The binder covers a patch of helix, neighboring loops and short strand segments on its target, an HNH endonuclease signature motif containing protein from Alphaproteobacteria. The binder is a nanobody, with recognition loops CDR1, CDR2 and CDR3. All structures here are computed, and every verdict on binding is drawn from their modelled interfaces rather than from measurement.

Target sequence: MAKLTYAQVSEVLKLAPETGRLFWRKRPTHLCKDEHQAKVWNSLYAGKEALYSINSAGYRTGCIFRSQQLAHRVVWLLHSGEWPTHNIDHINGIRTDNRIANLRAVTKAENLRNRALSSKNTSGVMGVHWSAKDERWIAAIIHDGRYIHLGSFVAFDDAVAARKGGEREYGFHPNHGRPA

Starting nanobody: QVQLQESGGGLVQAGGSLTLSCAVSGLISSINSMGWFRQAPGKEREFVAAIVVKTGLTYYTDSVKGRFTISRDNAKNTVFLQMNSLKPEDTAVYYCAARTGPRGLNVRTGYNFNYWGQGTQVTVSS

Computed backbone of the complex, before any changes:
């Protein structure tokens, strides 16, 4: 089988959007060898979590119809209706956290820039960092030597928006005129 | 290239219902998600509901789950927000928004939406 389609995957998997977890649907008989195999498969797997193994790179993975898949790519497919055309970044750096809010598409150039910036900052966005203690994104800016707390957010993109608002208010350029 | 027009706002008693509509025109095929956001006086604009065009997945802020329903009429290029069991804290200007292009998956943030309507006032009296 070449490439699995949205229709094929959505027939056998359900996305829980709030958690980013994937669950096996009850599988219809036509997708199994026969009625007996369907009953056995459904008894064992229907309603259970799928693609929960963790590979050596730290990503969730598993097989769909004998095709190895990364869970975050399947989450993208089931959410958007299309396979991702770019690499997917885990915004908080936690490769098993496949909540929709934690996934974004990145270009090759953006990936390289983020790795160069991330030695001290897991988000890859200046002035936005994950607080593991608070389980929230913190947006902040330094203006005239003073730390200014812009907010604490559940959603990464809200923290980025707050940081960008702070940049406009205080006249800050993201790179301070320095090369990226 | 995408234009959004909200309608259906107004004054309603607590416990009542309203249906907001958002008529979509222009380059409709480029839209991958539609959403509703609201802004109460003196507060930041906040997420209310979203629908993903291709998959039909819907998302809601916790305070409206079970009371509000987002839906889309493919034939008429209209997005709806059915608001039931309205509360005074639902009072706000409601904005329709559309997302095009390859942005992040998070439909709960206005950052990922690049087209906005002018807003419609919803006032819920106690």
């Amino acid at each position: 089988m070449a490439k699995l389609t949205y229709a094929q995957v959505s027939e056998v998997l359900k996305l829980a959007p709030e958690t980013g977890r994937l669950f096996w649907r009850k599988r219809p008989t036509h997708l199994c060898k026969d009625e007996h195999q369907a009953k056995v498969w459904n008894s064992l797997y229907a309603g259970k979590e799928a693609l929960y193994s963790i590979n050596s790179a730290g990503y969730r993975t598993g097989c769909i119809f004998r095709s190895q898949q990364l869970a975050h790519r399947v989450v993208w497919l089931l959410h958007s209706g299309e396979w991702p055309t770019h690499n997917i970044d885990h915004i908080n750096g936690i490769r098993t956290d496949n909540r929709i809010a934690n996934l974004r598409a990145v270009t090759k150039a953006e990936n390289l820039r983020n790795r160069a910036l991330s030695s001290k900052n897991t988000s890859g966005v200046m002035g936005v960092h994950w607080s593991a203690k608070d389980e929230r994104w913190i947006a902040a800016i330094i203006h005239d030597g003073r730390y200014i707390h812009l907010g604490s957010f559940v959603a990464f993109d809200d923290a980025v928006a707050a940081r960008k608002g702070g940049e406009r208010e205080y006249g800050f350029h993201p790179n301070h005129g320095r090369p990226a | 290239q995408v234009q959004l027009q909200e309608s259906g706002g107004g004054l309603v008693q607590a416990g009542g219902s309203l249906t907001l509509s958002c008529a979509v025109s222009g380059l409709i095929s480029s839209i991958n998600s539609m959403g509703w956001f609201r802004q109460a006086p003196g507060k930041e604009r906040e997420f209310v509901a979203a629908i993903v065009v291709k998959t039909g997945l819907t998302y809601y802020t916790d305070s409206v789950k079970g009371r509000f329903t987002i839906s889309r009429d493919n034939a008429k290029n209209t997005v709806f927000l059915q608001m039931n069991s309205l509360k005074p804290e639902d009072t706000a200007v409601y904005y329709c928004a559309a997302r095009t292009g390859p942005r992040g998956l998070n439909v709960r943030t206005g950052y990922n939406f690049n087209y906005w309507g002018q807003g419609t006032q919803v006032t819920v009296s106690s």

Residues are numbered sequentially along each chain, not by an antibody scheme. Each variant is made from, and compared with, the best design so far, called the working design.

## Variant 1: Val52Ile

Does Val52Ile make this nanobody a better binder?

Prediction: No, it is about the same. In CDR2, valine rests against the target's His79, and isoleucine does likewise. The extra carbon seems to fit without finding a new partner. The working design keeps valine.

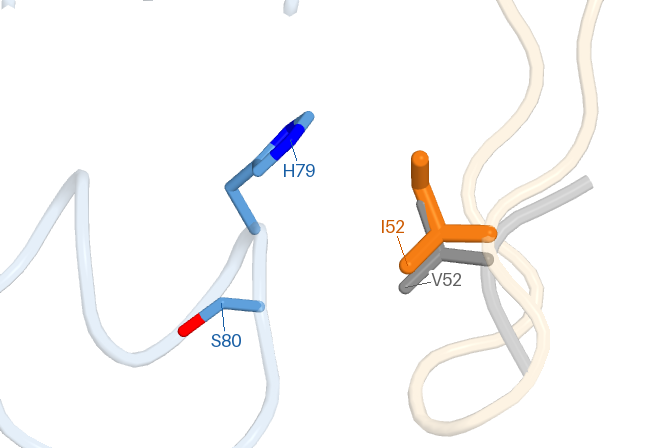
Val52Ile beside the target's His79 and Ser80, with the old side chain gray, the new one orange and target residues blue. In every panel, a dashed line is a polar contact in that particular model; some don't hold up in repeat predictions, and the text doesn't count them.

## Variant 2: Thr55Ser

Should Thr55Ser be avoided?

Prediction: Yes, binding drops. Thr55 in CDR2 nestles against the target's Tyr6, His79 and Ser80 and hydrogen-bonds to the His79 backbone. With serine, the model finds no reliable bound arrangement. Serine retains a hydroxyl but lacks threonine's methyl, which suggests that the methyl helps fill the site or orient the bond. Threonine stays.

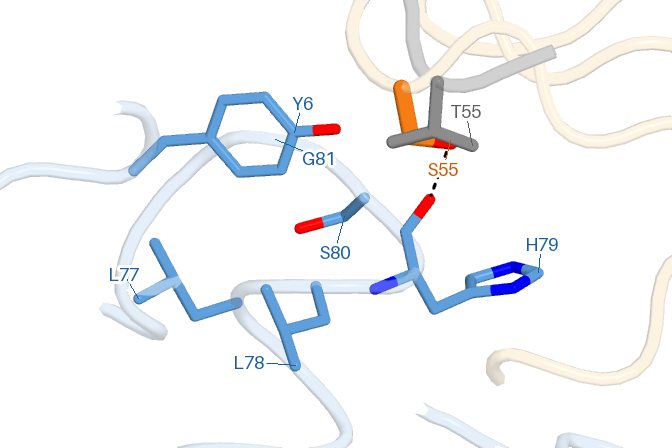
Thr55Ser near the target's Tyr6, His79 and Ser80.

## Variant 3: Thr55Ile and Leu105Lys

Is a variant with Thr55Ile and Leu105Lys worth synthesizing for tighter binding?

Prediction: No, it probably binds worse. Isoleucine removes the hydroxyl at position 55. Lysine brings a charge to CDR3, where Leu105 lies against the target's Trp76, His79, Ile100 and Leu103, a largely nonpolar group. The complex cannot be modelled with confidence, and either edit could be responsible. Neither is kept.

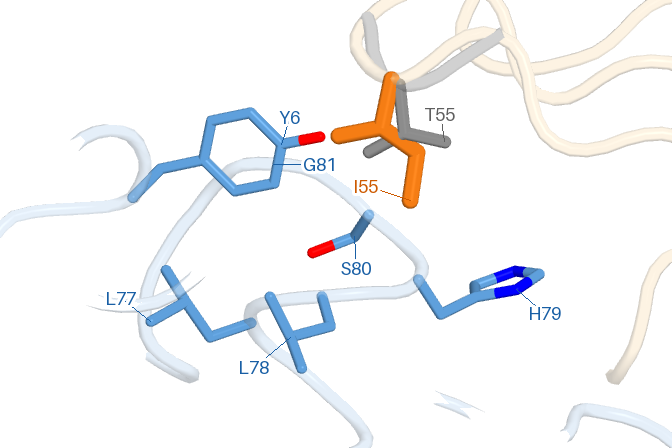
Thr55Ile laid onto the earlier design's pose, near the target's Tyr6, His79 and Ser80.

## Variant 4: Leu105Ser

What does Leu105Ser do to the interaction with the target?

Prediction: It loosens the interaction. Besides its nonpolar contacts, the binder's Leu105 uses its backbone to hydrogen-bond with the target's His79 and Leu103. The serine variant has no dependable placement. A small polar side chain probably leaves this hydrophobic patch underfilled, and leucine is retained.

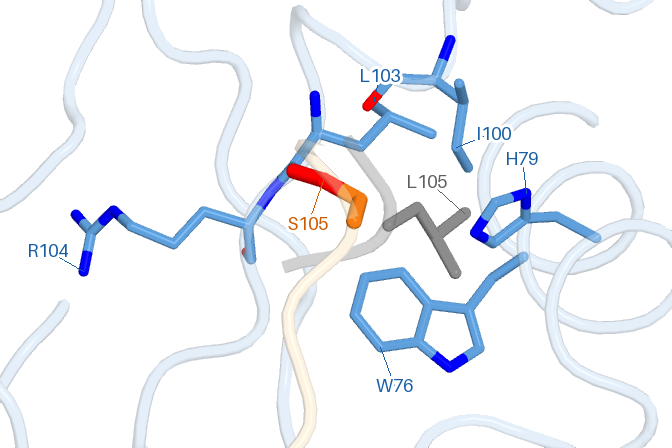
Leu105Ser among the target's Trp76, His79, Ile100 and Leu103.

## Variant 5: Gly104Val and Val107Arg

What happens to affinity when Gly104Val and Val107Arg are introduced?

Prediction: Affinity falls. These CDR3 residues only graze the target, Gly104 at Leu103 and Arg104, and Val107 at His79. After the edits, the binder's position is uncertain. Valine may restrict a turn that needs glycine, or arginine may crowd the interface, but the sparse contacts do not settle it. Both edits are dropped.

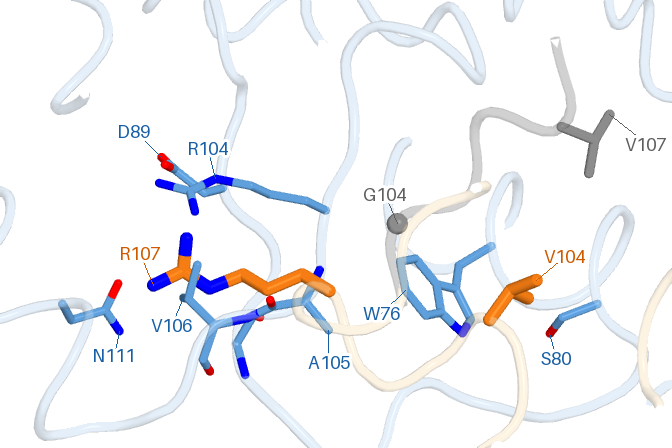
Gly104Val and Val107Arg laid onto the earlier design's pose, with target residues including Trp76, Arg104 and Ala105.

## Variant 6: Gly101Arg and Thr109Asn

Do Gly101Arg and Thr109Asn together damage binding?

Prediction: They don't; binding improves. Both lie in CDR3. Position 101 has no lasting target contact before or after, and Asn109 gives up threonine's contact with the target's Asp157. The binder's Tyr111 also leaves the target's Lys164. These losses do not explain the gain, and neither edit can be credited alone. Both enter the working design.

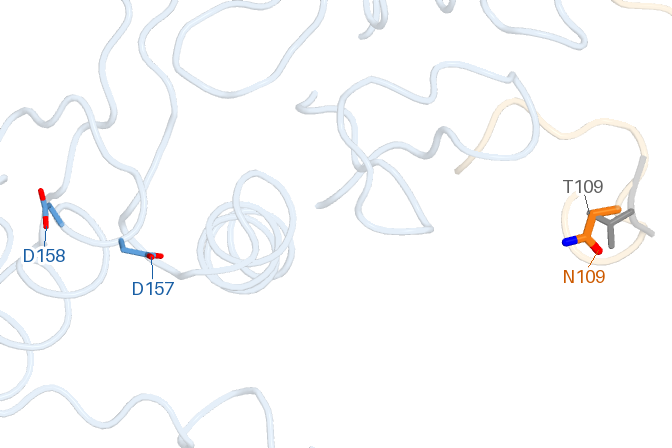
Thr109Asn near the target's Asp157 and Asp158.

## Variant 7: Lys54Met

Does Lys54Met make the nanobody a better binder?

Prediction: No, a worse one. Lys54 in CDR2 forms a salt bridge with the target's Glu82. Methionine touches both Gly81 and Glu82 on that loop but has no charge to pair with the acid. The extra contact apparently cannot replace the salt bridge, so lysine stays.

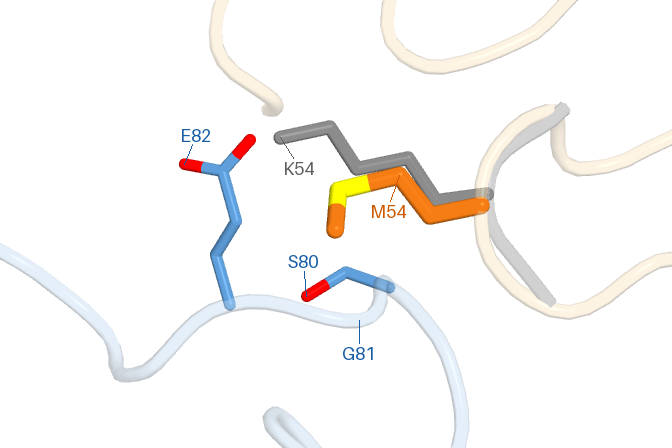
Lys54Met beside the target's Gly81 and Glu82.

## Variant 8: Leu57Phe

Should Leu57Phe be avoided?

Prediction: No, it boosts binding. Leucine at this CDR2 position meets only the target's His79, whereas phenylalanine also reaches Leu15 and Pro17. Its broad ring plausibly covers more nonpolar surface.

The binder shifts as well. Its Asn32 gains a hydrogen bond to the target's Ser80 backbone, its Lys54 meets Gly81, and its Pro102 meets Trp76. Meanwhile its Tyr59 leaves Pro17 and its Leu105 loses the backbone bond to His79, so the gain may reflect the whole rearrangement. Phe57 is carried forward.

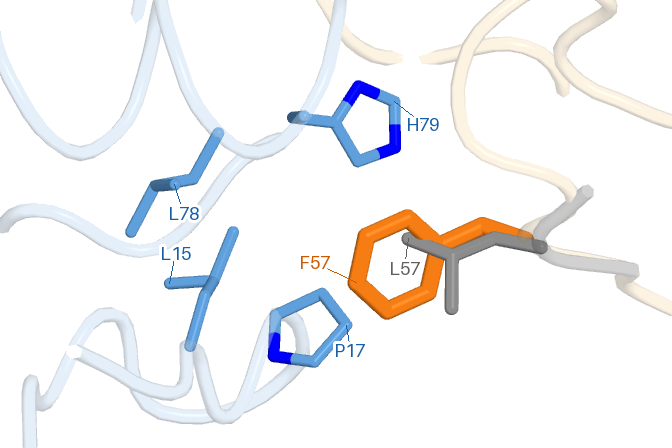
Leu57Phe near the target's Leu15, Pro17 and His79, with the old binder laid onto the new pose.

## Variant 9: Thr55Ile

Is Thr55Ile on its own worth synthesizing for tighter binding?

Prediction: No, it probably binds far worse. Threonine still contacts the target's Tyr6, His79 and Ser80, and no trustworthy complex emerges with isoleucine. The replacement is similarly branched, but it is larger and cannot hydrogen-bond to the His79 backbone. Taken with the serine result, this suggests that the site needs both threonine's shape and its hydroxyl. The edit is discarded.

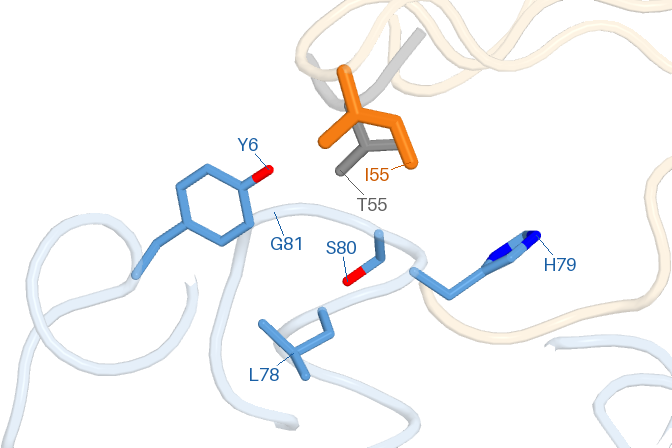
Thr55Ile laid onto the earlier design's pose, beside the target's Tyr6, His79 and Ser80.

## Variant 10: Pro102Leu

What does Pro102Leu do to the interaction?

Prediction: It tightens the interaction. Proline in CDR3 touches only the target's Trp76, while leucine extends to Ser80 and Glu82 too. The binder's Tyr59 also regains the target's Pro17. A longer nonpolar side chain likely fills the space beside the tryptophan more fully. Leu102 joins the working design.

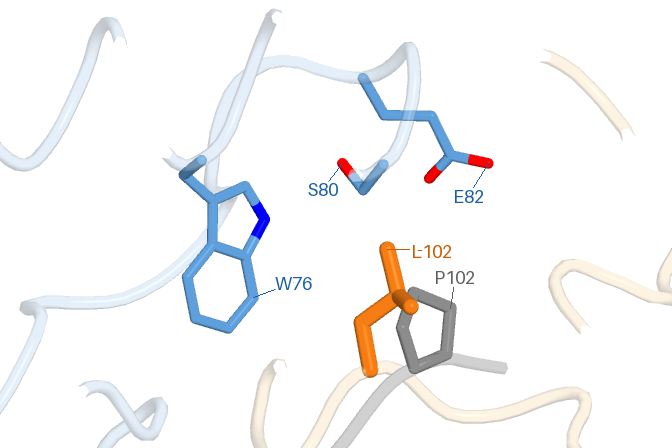
Pro102Leu against the target's Trp76, Ser80 and Glu82.

## Variant 11: Asn32Tyr

What happens to affinity when Asn32Tyr is introduced?

Prediction: Affinity holds about steady. Asn32 in CDR1 hydrogen-bonds to the target's Ser80 backbone, whereas tyrosine merely brushes Glu82. The binder's Leu102 also loses touch with Ser80. These contacts appear dispensable here, but with no clear gain, asparagine remains.

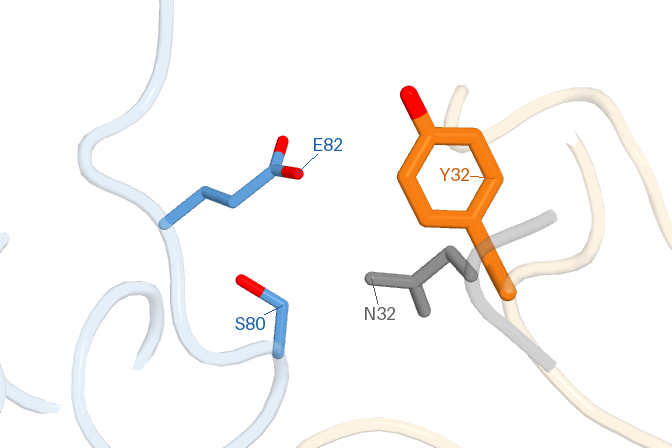
Asn32Tyr near the target's Ser80 and Glu82.

## Variant 12: Phe57Ser

Does Phe57Ser damage binding?

Prediction: It does; binding suffers greatly. Phenylalanine spans the target's Leu15, Pro17 and His79, and serine holds on to none of them. Since phenylalanine also outperforms leucine, this site seems to reward broad hydrophobic coverage. Phe57 stays.

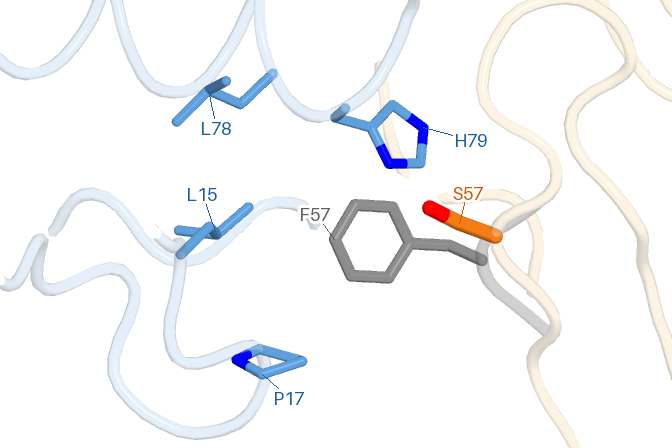
Phe57Ser facing the target's Leu15, Pro17 and His79.

## Variant 13: Phe57Tyr and Leu105Ser

Do Phe57Tyr and Leu105Ser make the nanobody a better binder?

Prediction: No, a far worse one. Tyr57 preserves the ring's contacts and adds a hydrogen bond to the target's Leu15 backbone. Ser105 still touches the target's Trp76 and Ile100 and gains hydrogen bonds to the Ile100 and Leu103 backbones, but no longer packs against His79 or Leu103. The binder's Leu102 also slips off Ser80.

Leu105Ser is unfavorable alone in an earlier design, so it is the likelier cause, with new polar bonds perhaps failing to repay lost hydrophobic burial. Tyrosine's own effect is unresolved. Neither edit is kept.

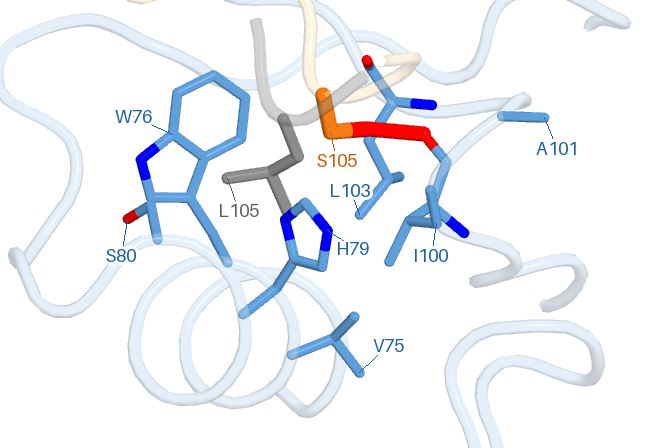
Leu105Ser near the target's Trp76, His79, Ile100 and Leu103.

## Variant 14: Arg108Ser

Should Arg108Ser be avoided?

Prediction: Yes, binding drops. Arg108 in CDR3 forms a salt bridge with Glu18 on a target loop, while serine makes no persistent contact. It probably lacks both the reach and the charge this acid calls for. Arginine is retained.

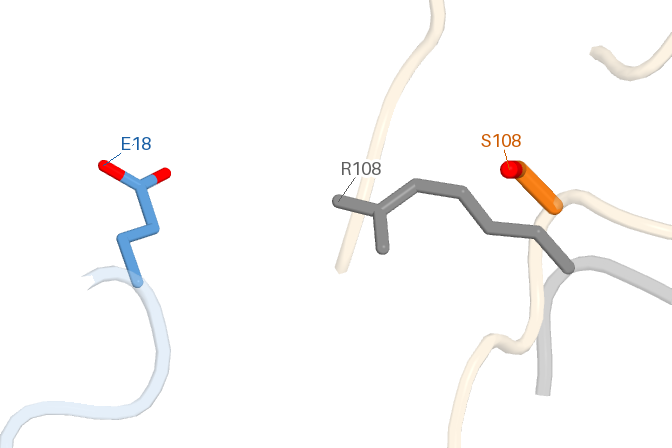
Arg108Ser opposite the target's Glu18.

## Variant 15: Thr58Ile

Is Thr58Ile worth synthesizing for tighter binding?

Prediction: Yes, it is likely worth it. Neither side chain at this CDR2 position keeps contact with the target. Elsewhere, the binder's Leu105 gains the target's Val75, and its Tyr59 loses Pro17. An indirect adjustment of the loops is possible, though the contacts give no clear explanation. Ile58 is carried forward.

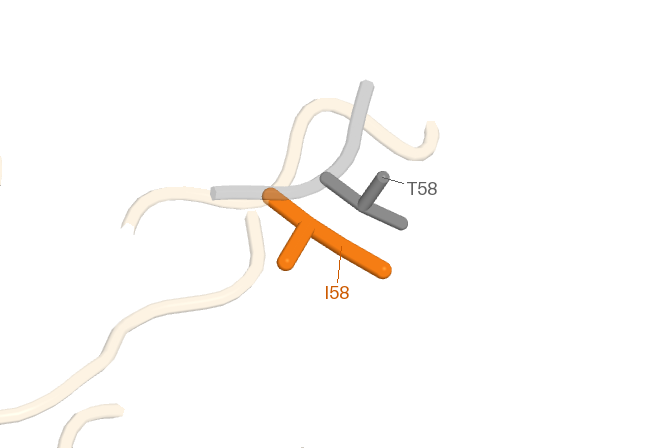
Thr58Ile, with no target residue close enough to be drawn.

## Variant 16: Leu102Phe

What does Leu102Phe do to the interaction?

Prediction: Nothing notable; the interaction holds. Phenylalanine keeps leucine's contacts with the target's Trp76 and Ser80 but not Glu82. The binder's Lys54 leaves Gly81, and its Leu105 leaves Val75. The ring seems to cover the tryptophan adequately without offering an advantage, so leucine stays.

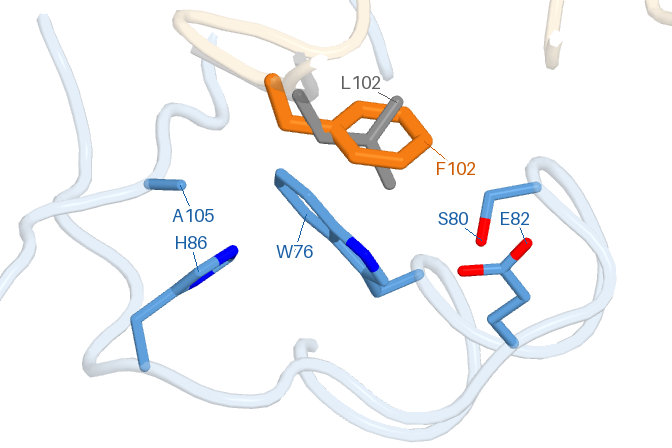
Leu102Phe near the target's Trp76, Ser80 and Glu82, with the old binder laid onto the new pose.

## Variant 17: Leu102Gly

What happens to affinity when Leu102Gly is introduced?

Prediction: Affinity falls sharply. Glycine abandons the target's Trp76, Ser80 and Glu82 and only skims Ala105. The binder's Arg103 loses its backbone bond to that alanine, its Lys54 leaves Gly81, and its Leu105 leaves Val75. A new salt bridge from the binder's Arg101 to Glu82 does not compensate. Removing the side chain probably empties the space beside Trp76 and loosens CDR3. Leu102 remains.

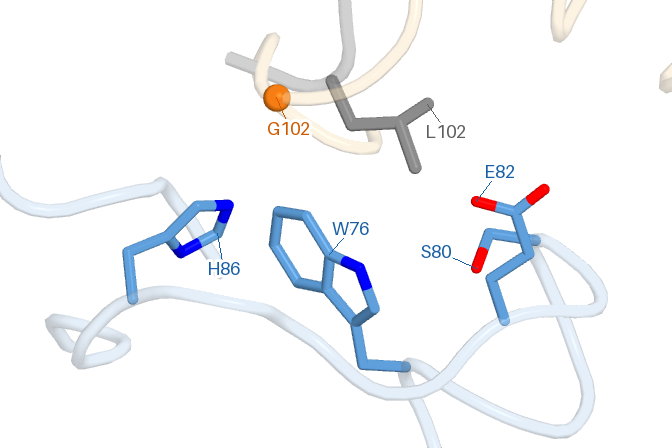
Leu102Gly beside the target's Trp76, Ser80 and Glu82.

## The final design

The best design overall is variant 15, which carries Leu57Phe, Thr58Ile, Gly101Arg, Pro102Leu and Thr109Asn. It is predicted to bind far better than the starting nanobody, and its interface is modelled with confidence.

Final nanobody: QVQLQESGGGLVQAGGSLTLSCAVSGLISSINSMGWFRQAPGKEREFVAAIVVKTGFIYYTDSVKGRFTISRDNAKNTVFLQMNSLKPEDTAVYYCAARTRLRGLNVRNGYNFNYWGQGTQVTVSS

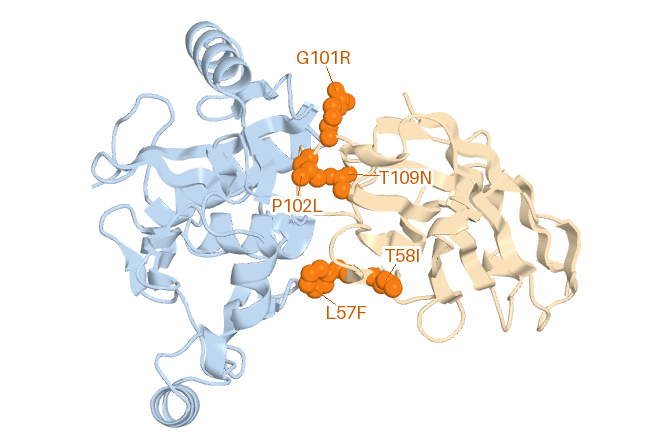
The whole final complex, with the target pale blue, the binder pale orange and side chains that differ from the start shown as orange spheres.

## What this target wants

The predictions favor a binder that surrounds the target's helical Trp76, His79 and Ser80 with well-fitted side chains. CDR2 does best with threonine at 55, combining close packing with a bond to the His79 backbone, and phenylalanine at 57, spanning Leu15, Pro17 and His79. CDR3 does best with leucine or phenylalanine at 102, against Trp76, and leucine at 105, against Val75, Trp76, Ile100 and Leu103. On the flanks, the models favor positive charges at binder positions 54 and 108, paired with the target's Glu82 and Glu18.

Positions 32 and 52 tolerate the replacements tried. Ile58 and the Arg101–Asn109 pair are favored for reasons the contacts leave open. The predictions argue against serine or isoleucine at 55, shrinking the hydrophobic side chains at 57, 102 or 105, removing either flanking charge, and combining Val104 with Arg107.